# Substitutions in a nanobody against a DUF4168 domain-containing protein

The target is a DUF4168 domain-containing protein from Hymenobacter.

Target sequence: MTLKPLLLVAGLLAATAPSFAQTTPAAVAAATQTREMAERLKLNEAQYIRLLRVNRTRLDRQQEIELANKTNPARRSTLLAELQGQYEQECSRILSPSQLSQLQQDGSLPTGVANGNG

Starting nanobody, numbered sequentially: QVQLQESGGGLEQPGGSLRLSCATSGVTSNILFMGWYRQAPGKQRELVATFSSGGTTNYADFVEGRFTISRDNAKNTVYLQMNGLRPEDTAVYYCHALDMDPRSGDLPKYWGQGTQVTVSS

Co-folded model of the target and the binder:
Amino acid sequence: MTLKPLLLVAGLLAATAPSFAQTTPAAVAAATQTREMAERLKLNEAQYIRLLRVNRTRLDRQQEIELANKTNPARRSTLLAELQGQYEQECSRILSPSQLSQLQQDGSLPTGVANGNG
Amino acid sequence: QVQLQESGGGLEQPGGSLRLSCATSGVTSNILFMGWYRQAPGKQRELVATFSSGGTTNYADFVEGRFTISRDNAKNTVYLQMNGLRPEDTAVYYCHALDMDPRSGDLPKYWGQGTQVTVSS
Repeated sequence: MTLKPLLLVAGLLAATAPSFAQTTPAAVAAATQTREMAERLKLNEAQYIRLLRVNRTRLDRQQEIELANKTNPARRSTLLAELQGQYEQECSRILSPSQLSQLQQDGSLPTGVANGNG
Repeated sequence: QVQLQESGGGLEQPGGSLRLSCATSGVTSNILFMGWYRQAPGKQRELVATFSSGGTTNYADFVEGRFTISRDNAKNTVYLQMNGLRPEDTAVYYCHALDMDPRSGDLPKYWGQGTQVTVSS
């Protein structure tokens, strides 16, 4: 998934990808999002470590879904909704109720997080 | 590289006080958490207190309000004020930092060499 295919020959799917040293875009984005969450929600160290892993998994999977479903928006939307549900469950297991409530107030998570504190 | 140097350990009586210090050197702009862990003989290293870059503190339950973590940004130093010491506080106390590698997103951990705190019975 993290390797890009080489330029395709006409009419044939990519057969090889070049070997590069690559920045890991999902890892960078996950670090950025987790730091922003930590500052806003006042995460402790254990929560930070756990949420970084969750965000990295989510963003990797999101990129996979988007790449594999470029021309199928209905399937892409379905898979992203399932991914979002899994993400919300992991956040609810890590964050305190007050942190979840604050996250919902800021609009950082979609509606449907189980904490109803409003 | 982050380097951590503890000081301030020693021998105390029950009910006494100690102030541990941890001086940091090296690149400190990416440190997310700093604080203190301890390890008593035959036990696993356990959290005592942490301080986040955003100012949030966290304490282990056994601290029961007796210890206070603080930071002097001008001196790049984190402190643990330990009051009401008990024999069960006897341990090696380690300074700890959680850093972030901005290229990989990994969270390297750094440790000092430790300072002995002994509370006589």

All structures and binding changes here are computed predictions, not measurements.

## p.Leu32Val/p.Ser53Glu/p.Ser104Thr

In the starting binder, CDR1 Leu32 rests on target Tyr48, CDR2 Ser53 grazes target Arg35, and the backbone of CDR3 Ser104 hydrogen-bonds to target Arg56. With these substitutions, the binder is predicted to grip the target better.

Glu53 forms a salt bridge with target Arg35, Val32 and Thr104 preserve the old contacts, and Thr104 adds packing on target Ala21. Binder Met100 also reaches target Arg35, and the binder's Arg103 backbone bonds to target Thr23. Charge pairing and threonine's extra methyl may both help. This mutant becomes the incumbent, the design on which further substitutions are made.

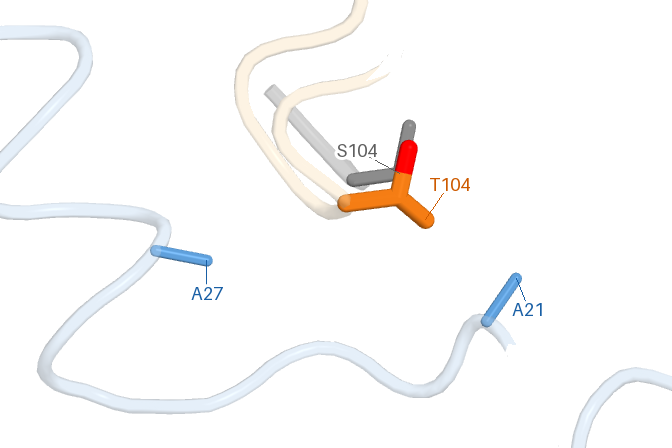
p.Ser104Thr near target Ala21 and Ala27, with the old side chain gray, the new one orange and target residues blue. These views use one predicted model apiece and draw its polar contacts as dashes; some don't hold up in repeat predictions, and the text doesn't count them.

## p.Phe33Leu/p.Thr104Glu

CDR1 Phe33 lies against target Asn44, Glu45 and Tyr48, while binder Thr104 meets target Ala21 and Arg56. This variant is a far weaker predicted binder than the incumbent.

No reliable pose emerges, so its contacts are unknown. Leucine may be a poor replacement for the flat ring, though the glutamate could also be responsible.

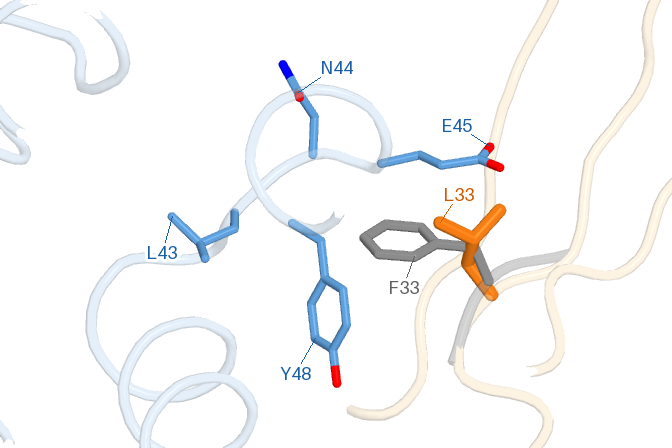
p.Phe33Leu overlaid on the incumbent's pose, with target Asn44, Glu45 and Tyr48.

## p.Asn30Asp/p.Phe33Val/p.Gly105His

CDR1 Asn30 hydrogen-bonds to target Arg35, binder Phe33 covers the patch around target Tyr48, and CDR3 Gly105 skims target Ala27 and Leu52. The modelled interaction loses much strength against the incumbent.

The binder cannot be placed confidently. Valine may leave the ring's space unfilled, or histidine may crowd the loop.

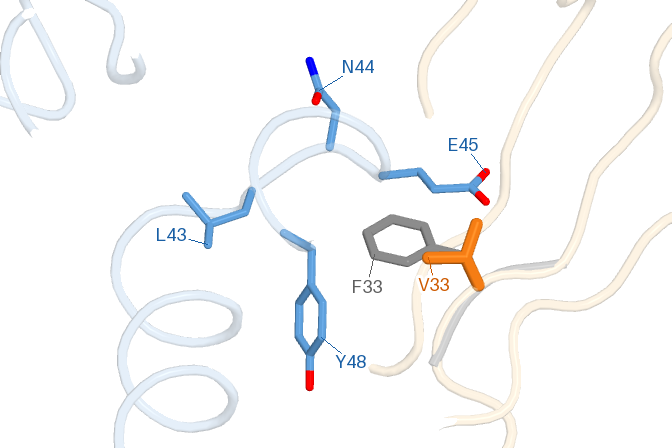
p.Phe33Val on the incumbent's pose, beside target Asn44, Glu45 and Tyr48.

## p.Leu98Ser/p.Pro102Tyr

In CDR3, Leu98 sits against target Glu45 and Ile49, and Pro102 brushes target Val28. If these substitutions are made, predicted binding is much poorer.

The pose is uncertain. Serine removes hydrophobic surface and losing proline may loosen the loop, either of which could be costly.

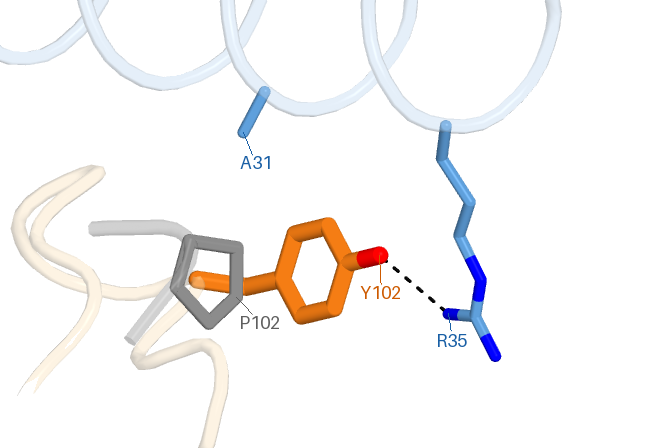
p.Pro102Tyr with target Ala31 and Arg35.

## p.Asn30Lys/p.Glu53Gln/p.Thr104Ser

Binder Asn30 and Glu53 both hold target Arg35, and binder Thr104 touches target Ala21. This combination weakens predicted affinity.

Lys30 finds no stable partner, Gln53 makes a hydrogen bond in place of the salt bridge, and Ser104 keeps only its backbone bond. Binder Tyr37 loses its bond to target Glu45, and binder Met100 leaves target Arg35. A more positive binder surface probably suits that arginine less well.

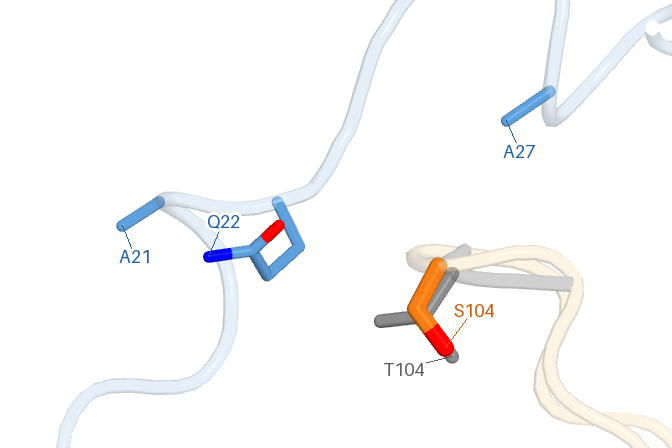
p.Thr104Ser with target Ala21, Gln22 and Ala27.

## p.Phe33Val/p.Met100Ile/p.Thr104Gly

Binder Phe33 leans on the target's Tyr48 patch, CDR3 Met100 on target Ala31 and Arg35, and binder Thr104 on target Ala21. With these substitutions, the binder is expected to grip far worse.

There is no dependable pose to inspect. Loss of the ring and glycine's flexibility are plausible causes, but the three effects cannot be separated.

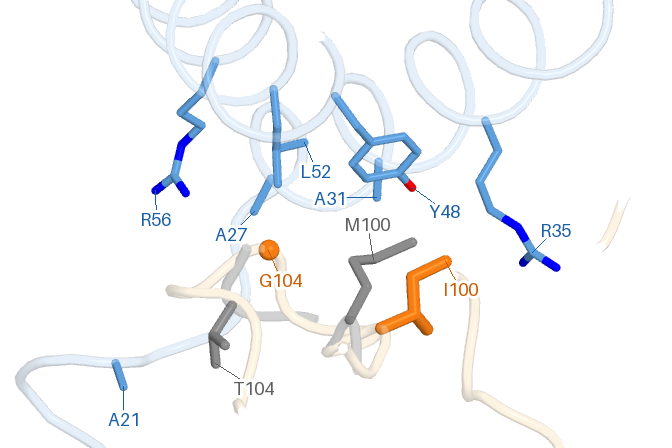
p.Met100Ile/p.Thr104Gly on the incumbent's pose, near target Ala21, Ala31, Arg35 and Arg56.

## p.Glu53Ile/p.Thr56Ser

In CDR2, Glu53 pairs with target Arg35 and Thr56 rests against target Lys42. This variant is a weaker predicted binder than the incumbent.

Ser56 keeps its contact, but Ile53 lies against target Glu39, and binder Met100 slips off target Arg35. The missing salt bridge is the likely cost, as it may have been with glutamine.

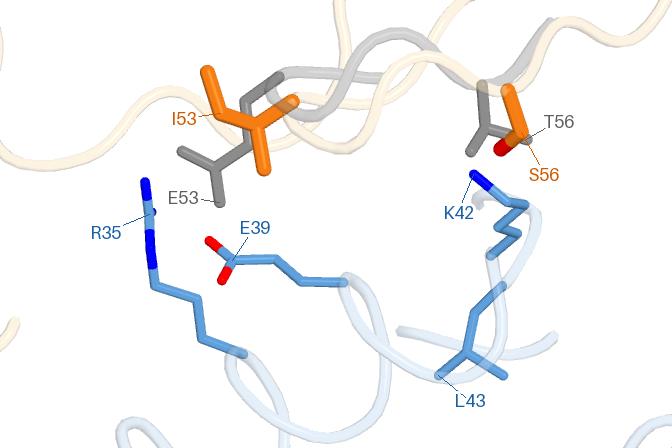
p.Glu53Ile/p.Thr56Ser with target Arg35, Glu39 and Lys42.

## p.Met100Ile/p.Gly105Thr

Binder Met100 contacts target Ala31 and Arg35, while binder Gly105 hardly reaches target Ala27 and Leu52. The modelled interaction gains strength over the incumbent.

Ile100 contacts target Ala31 and Leu52. Thr105 nestles against target Ala27 and Leu52 and hydrogen-bonds to target Arg56, although binder Arg103 loses its backbone bond to target Thr23. Threonine's methyl and hydroxyl seem suited to this mixed surface, and isoleucine may contribute too. Both are carried forward.

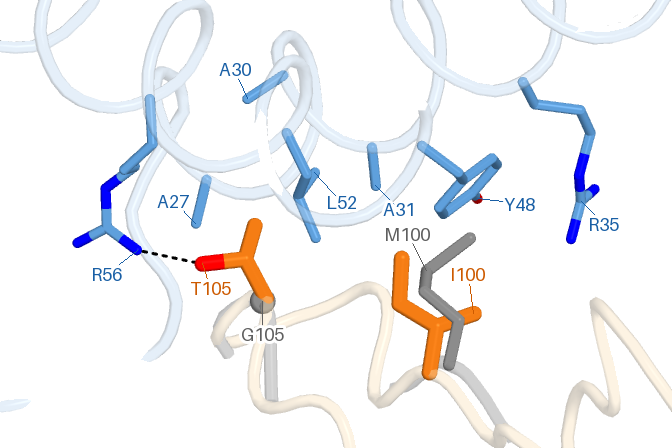
p.Met100Ile/p.Gly105Thr with target Ala27, Ala31, Leu52 and Arg56.

## p.Pro102Thr/p.Arg103Leu/p.Lys109Leu

In CDR3, Pro102 skims target Ala27, Val28 and Ala31, Arg103 lies against target Thr23, and Lys109 grazes target Ile49. If all three are replaced, binding is expected to be much poorer.

The new residues make only glancing contacts, and the packing on target Thr23 disappears. That alone hardly explains so large a drop; loop shape or the loss of two positive charges may matter.

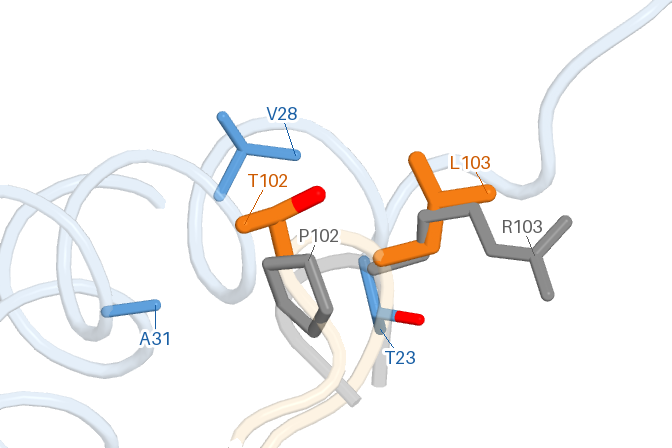
p.Pro102Thr/p.Arg103Leu with target Thr23, Val28 and Ala31.

## p.Leu98Asn/p.Arg103Gln/p.Thr105Gln

Binder Leu98 touches target Glu45 and Ile49, binder Arg103 touches target Thr23, and binder Thr105 engages target Ala27, Leu52 and Arg56. This set sharply weakens computed affinity.

The mutant has no trustworthy pose. Polar amides may be ill suited to spots where leucine and threonine meet nonpolar surface.

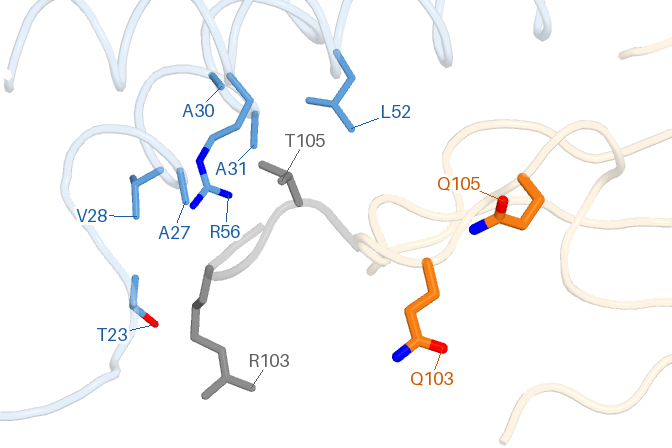
p.Arg103Gln/p.Thr105Gln on the incumbent's pose, with target Thr23, Ala27, Leu52 and Arg56.

## p.Phe33Met/p.Leu107Ile

Binder Phe33 spans target Asn44, Glu45 and Tyr48, and CDR3 Leu107 sits on target Ile49 and Leu52. With this pair, the binder is predicted to grip far worse.

Ile107 keeps both partners, but Met33 loses target Tyr48. Binder Leu98, Ile100 and Thr105 also give up some packing, while CDR2 gains hydrogen bonds to target Glu39. The ring may help seat the whole binder in a way that new polar contacts cannot replace.

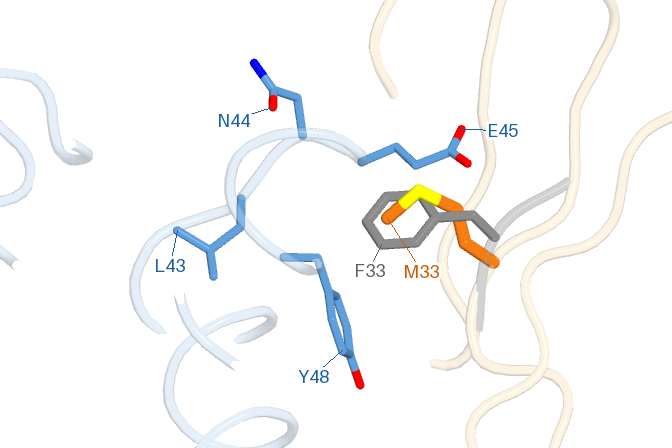
p.Phe33Met with target Asn44, Glu45 and Tyr48.

## p.Phe33Asn/p.Asn58Gly

Binder Phe33 and CDR2 Asn58 both touch target Asn44, with the ring extending to target Glu45 and Tyr48. This variant is a much weaker predicted binder than the incumbent.

Its placement is unresolved. Shrinking both side chains probably strips support from the same stretch of target.

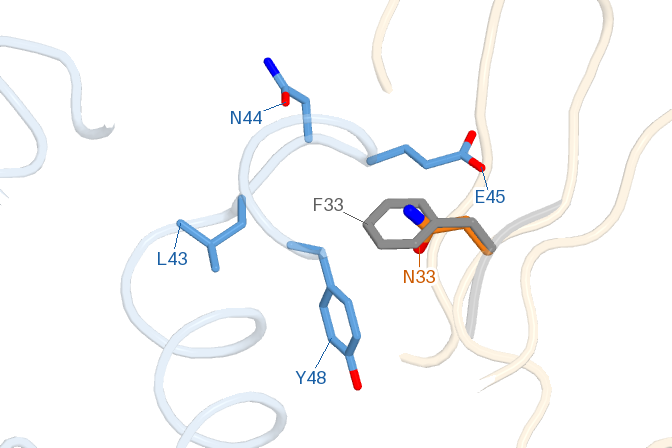
p.Phe33Asn on the incumbent's pose, facing target Asn44, Glu45 and Tyr48.

## p.Asn30Lys/p.Phe33Glu/p.Ile100Glu

Binder Asn30 bonds to target Arg35, binder Phe33 covers the patch around target Glu45, and binder Ile100 meets target Ala31 and Leu52. The computed interaction loses a great deal of strength against the incumbent.

No convincing pose results. In the old arrangement, Lys30 and Glu33 would face like charges and Glu100 a nonpolar surface, all plausible penalties.

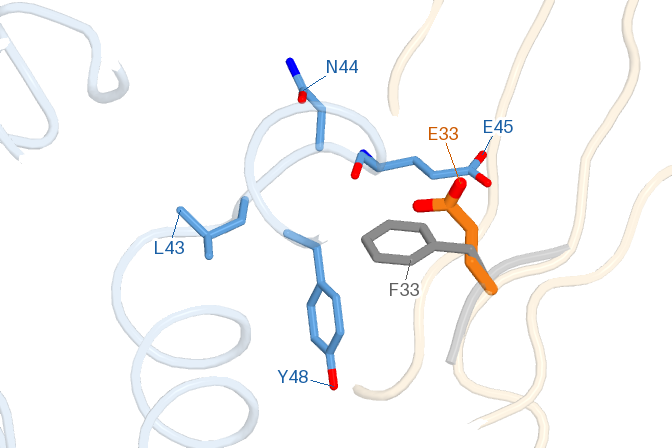
p.Phe33Glu on the incumbent's pose, near target Asn44, Glu45 and Tyr48.

## p.Asn58His/p.Ile100Leu

Binder Asn58 rests on target Asn44, and binder Ile100 on target Ala31 and Leu52. If these substitutions are made, binding is expected to be better.

His58 retains its contact and adds a hydrogen bond to the backbone of target Lys42. Leu100 touches target Ala31 and Arg35. Histidine's longer reach, leucine's different branching, or both may explain the gain. This mutant becomes the incumbent.

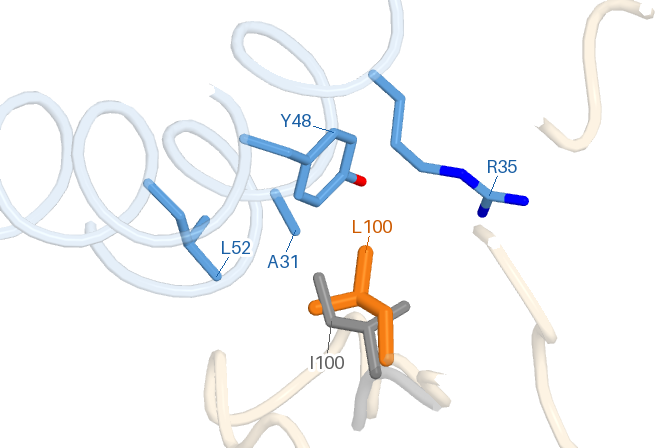
p.Ile100Leu with target Ala31, Arg35, Tyr48 and Leu52.

## p.Leu100Phe/p.Asp106Ser

Binder Leu100 fits against target Ala31 and Arg35, and CDR3 Asp106 only brushes target Ala21. This pair weakens predicted affinity.

The pose shifts, leaving Phe100 on target Ala31 alone and Ser106 without a lasting contact. Binder Leu107 gains target Tyr48, but binder Asn30, Arg103 and Thr104 lose their links to target Arg35, Thr23 and Arg56, respectively. The ring may be too bulky here.

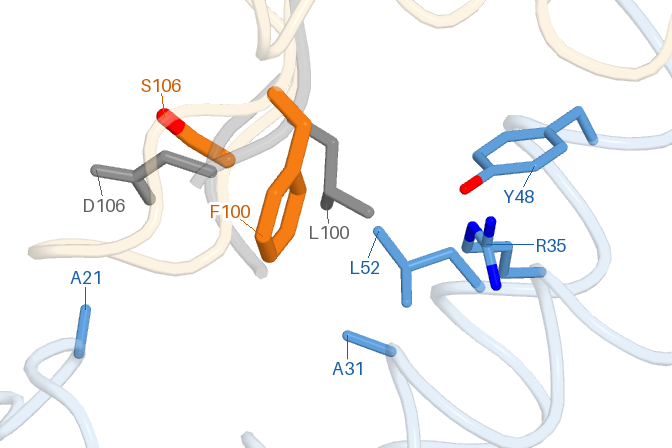
p.Leu100Phe/p.Asp106Ser with target Ala21, Ala31 and Arg35.

## p.Leu100Met/p.Leu107Gln

Binder Leu100 adjoins target Ala31 and Arg35, and binder Leu107 covers target Ile49 and Leu52. With these substitutions, the modelled grip is far worse.

Met100 reaches target Ala31, Tyr48 and Leu52, but Gln107 loses target Ile49. Among other rearrangements, binder Thr104 loses its bond to target Arg56. Since methionine served in earlier incumbents, polar glutamine on a hydrophobic patch is the likelier cause.

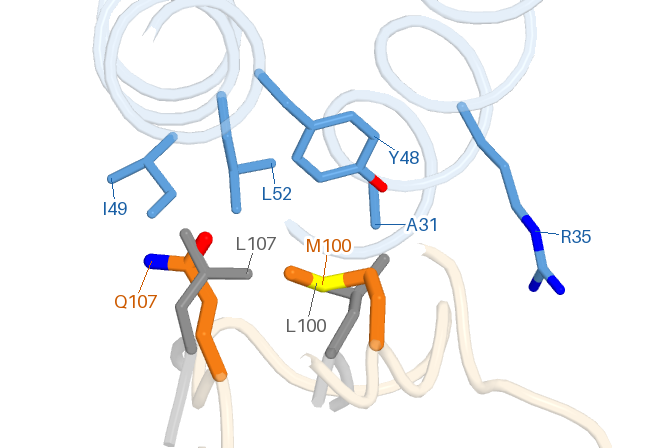
p.Leu100Met/p.Leu107Gln with target Ala31, Tyr48, Ile49 and Leu52.

## p.His96Arg/p.Thr104Gln

CDR3 His96 hydrogen-bonds to and lies against target Glu45, while binder Thr104 contacts target Ala21 and Arg56. This variant is a far weaker predicted binder than the incumbent.

No clear pose is found. Although arginine complements glutamate in charge, either longer side chain may fail to fit.

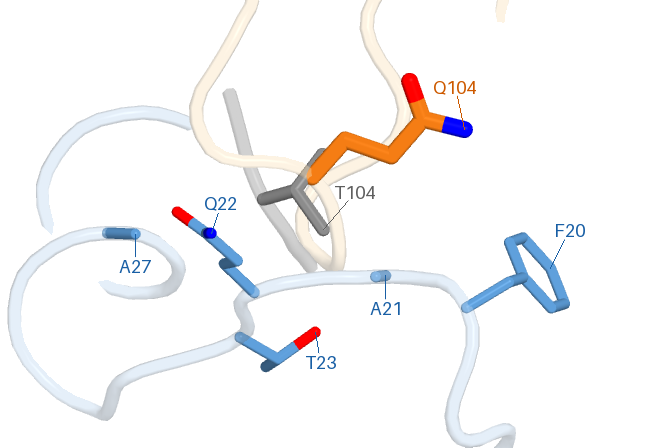
p.Thr104Gln with target Ala21, Gln22, Thr23 and Ala27.

## p.Thr50Tyr/p.Arg103Phe

CDR2 Thr50 just reaches target Glu45, and binder Arg103 rests on target Thr23. The predicted interaction loses much strength against the incumbent.

The binding geometry is uncertain. Tyrosine might crowd the binder residues around target Glu45, and phenylalanine removes a charge from CDR3.

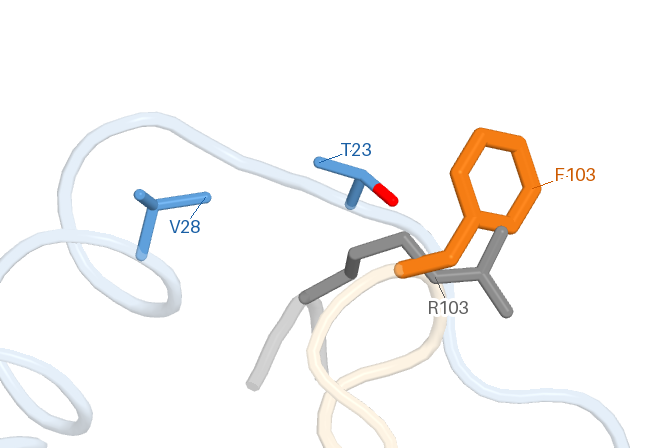
p.Arg103Phe on the incumbent's pose, with target Thr23 and Val28.

## p.Phe33Lys/p.Glu53Asp/p.Thr104Asp

Binder Phe33 occupies the target's Tyr48 patch, binder Glu53 pairs with target Arg35, and binder Thr104 meets target Ala21 and Arg56. If these substitutions are made, predicted binding is much poorer.

Without a reliable pose, the reasons are tentative: lysine lacks the ring, Asp53 has less reach, and Asp104 lacks threonine's methyl.

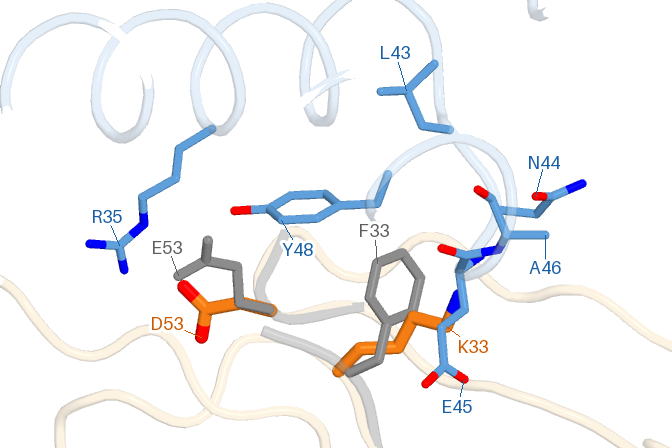
p.Phe33Lys/p.Glu53Asp on the incumbent's pose, with target Arg35, Glu45 and Tyr48.

## The design with p.Leu32Val/p.Ser53Glu/p.Asn58His/p.Met100Leu/p.Ser104Thr/p.Gly105Thr

The remaining incumbent is the best design overall. It has a confidently modelled interface and is predicted to bind far better than the start.

Final sequence: QVQLQESGGGLEQPGGSLRLSCATSGVTSNIVFMGWYRQAPGKQRELVATFSEGGTTHYADFVEGRFTISRDNAKNTVYLQMNGLRPEDTAVYYCHALDLDPRTTDLPKYWGQGTQVTVSS

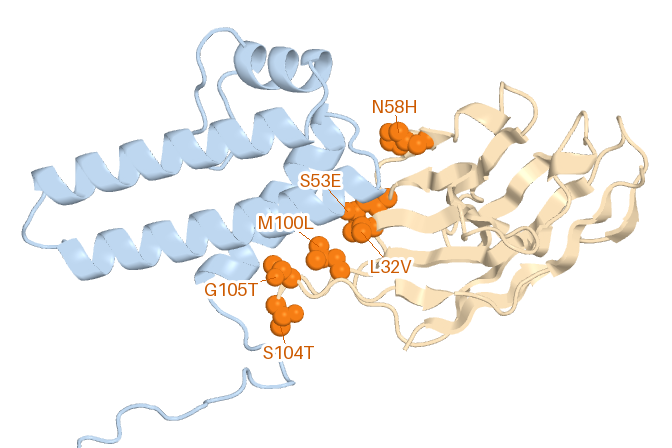
The final complex, with the target pale blue, the binder pale orange and side chains that differ from the start as orange spheres.

## What this target wants

The predictions favor keeping binder Phe33 against target Asn44, Glu45 and Tyr48. Every mutant replacing it fares far worse, though each carries other substitutions too. They also favor binder Leu98 and Leu107 over the target's hydrophobic Ile49 and Leu52, and a medium-sized nonpolar side chain such as leucine at binder position 100, beside target Ala31.

Around this core, the preferred contacts are polar. Binder Glu53 and Asn30 hold target Arg35, binder His96 and framework Tyr37 bond to target Glu45, and binder His58 reaches the backbone of target Lys42. Compact threonines at binder positions 104 and 105 combine packing with hydrogen bonds to target Arg56.

The predictions argue against removing the negative charge facing target Arg35, putting polar groups in place of the binder's interface leucines, or adding bulky residues at binder positions 50, 96 and 100. Mutants that replace binder Pro102 or Arg103 also fare badly. Because the substitutions come in groups, each preference remains an inference.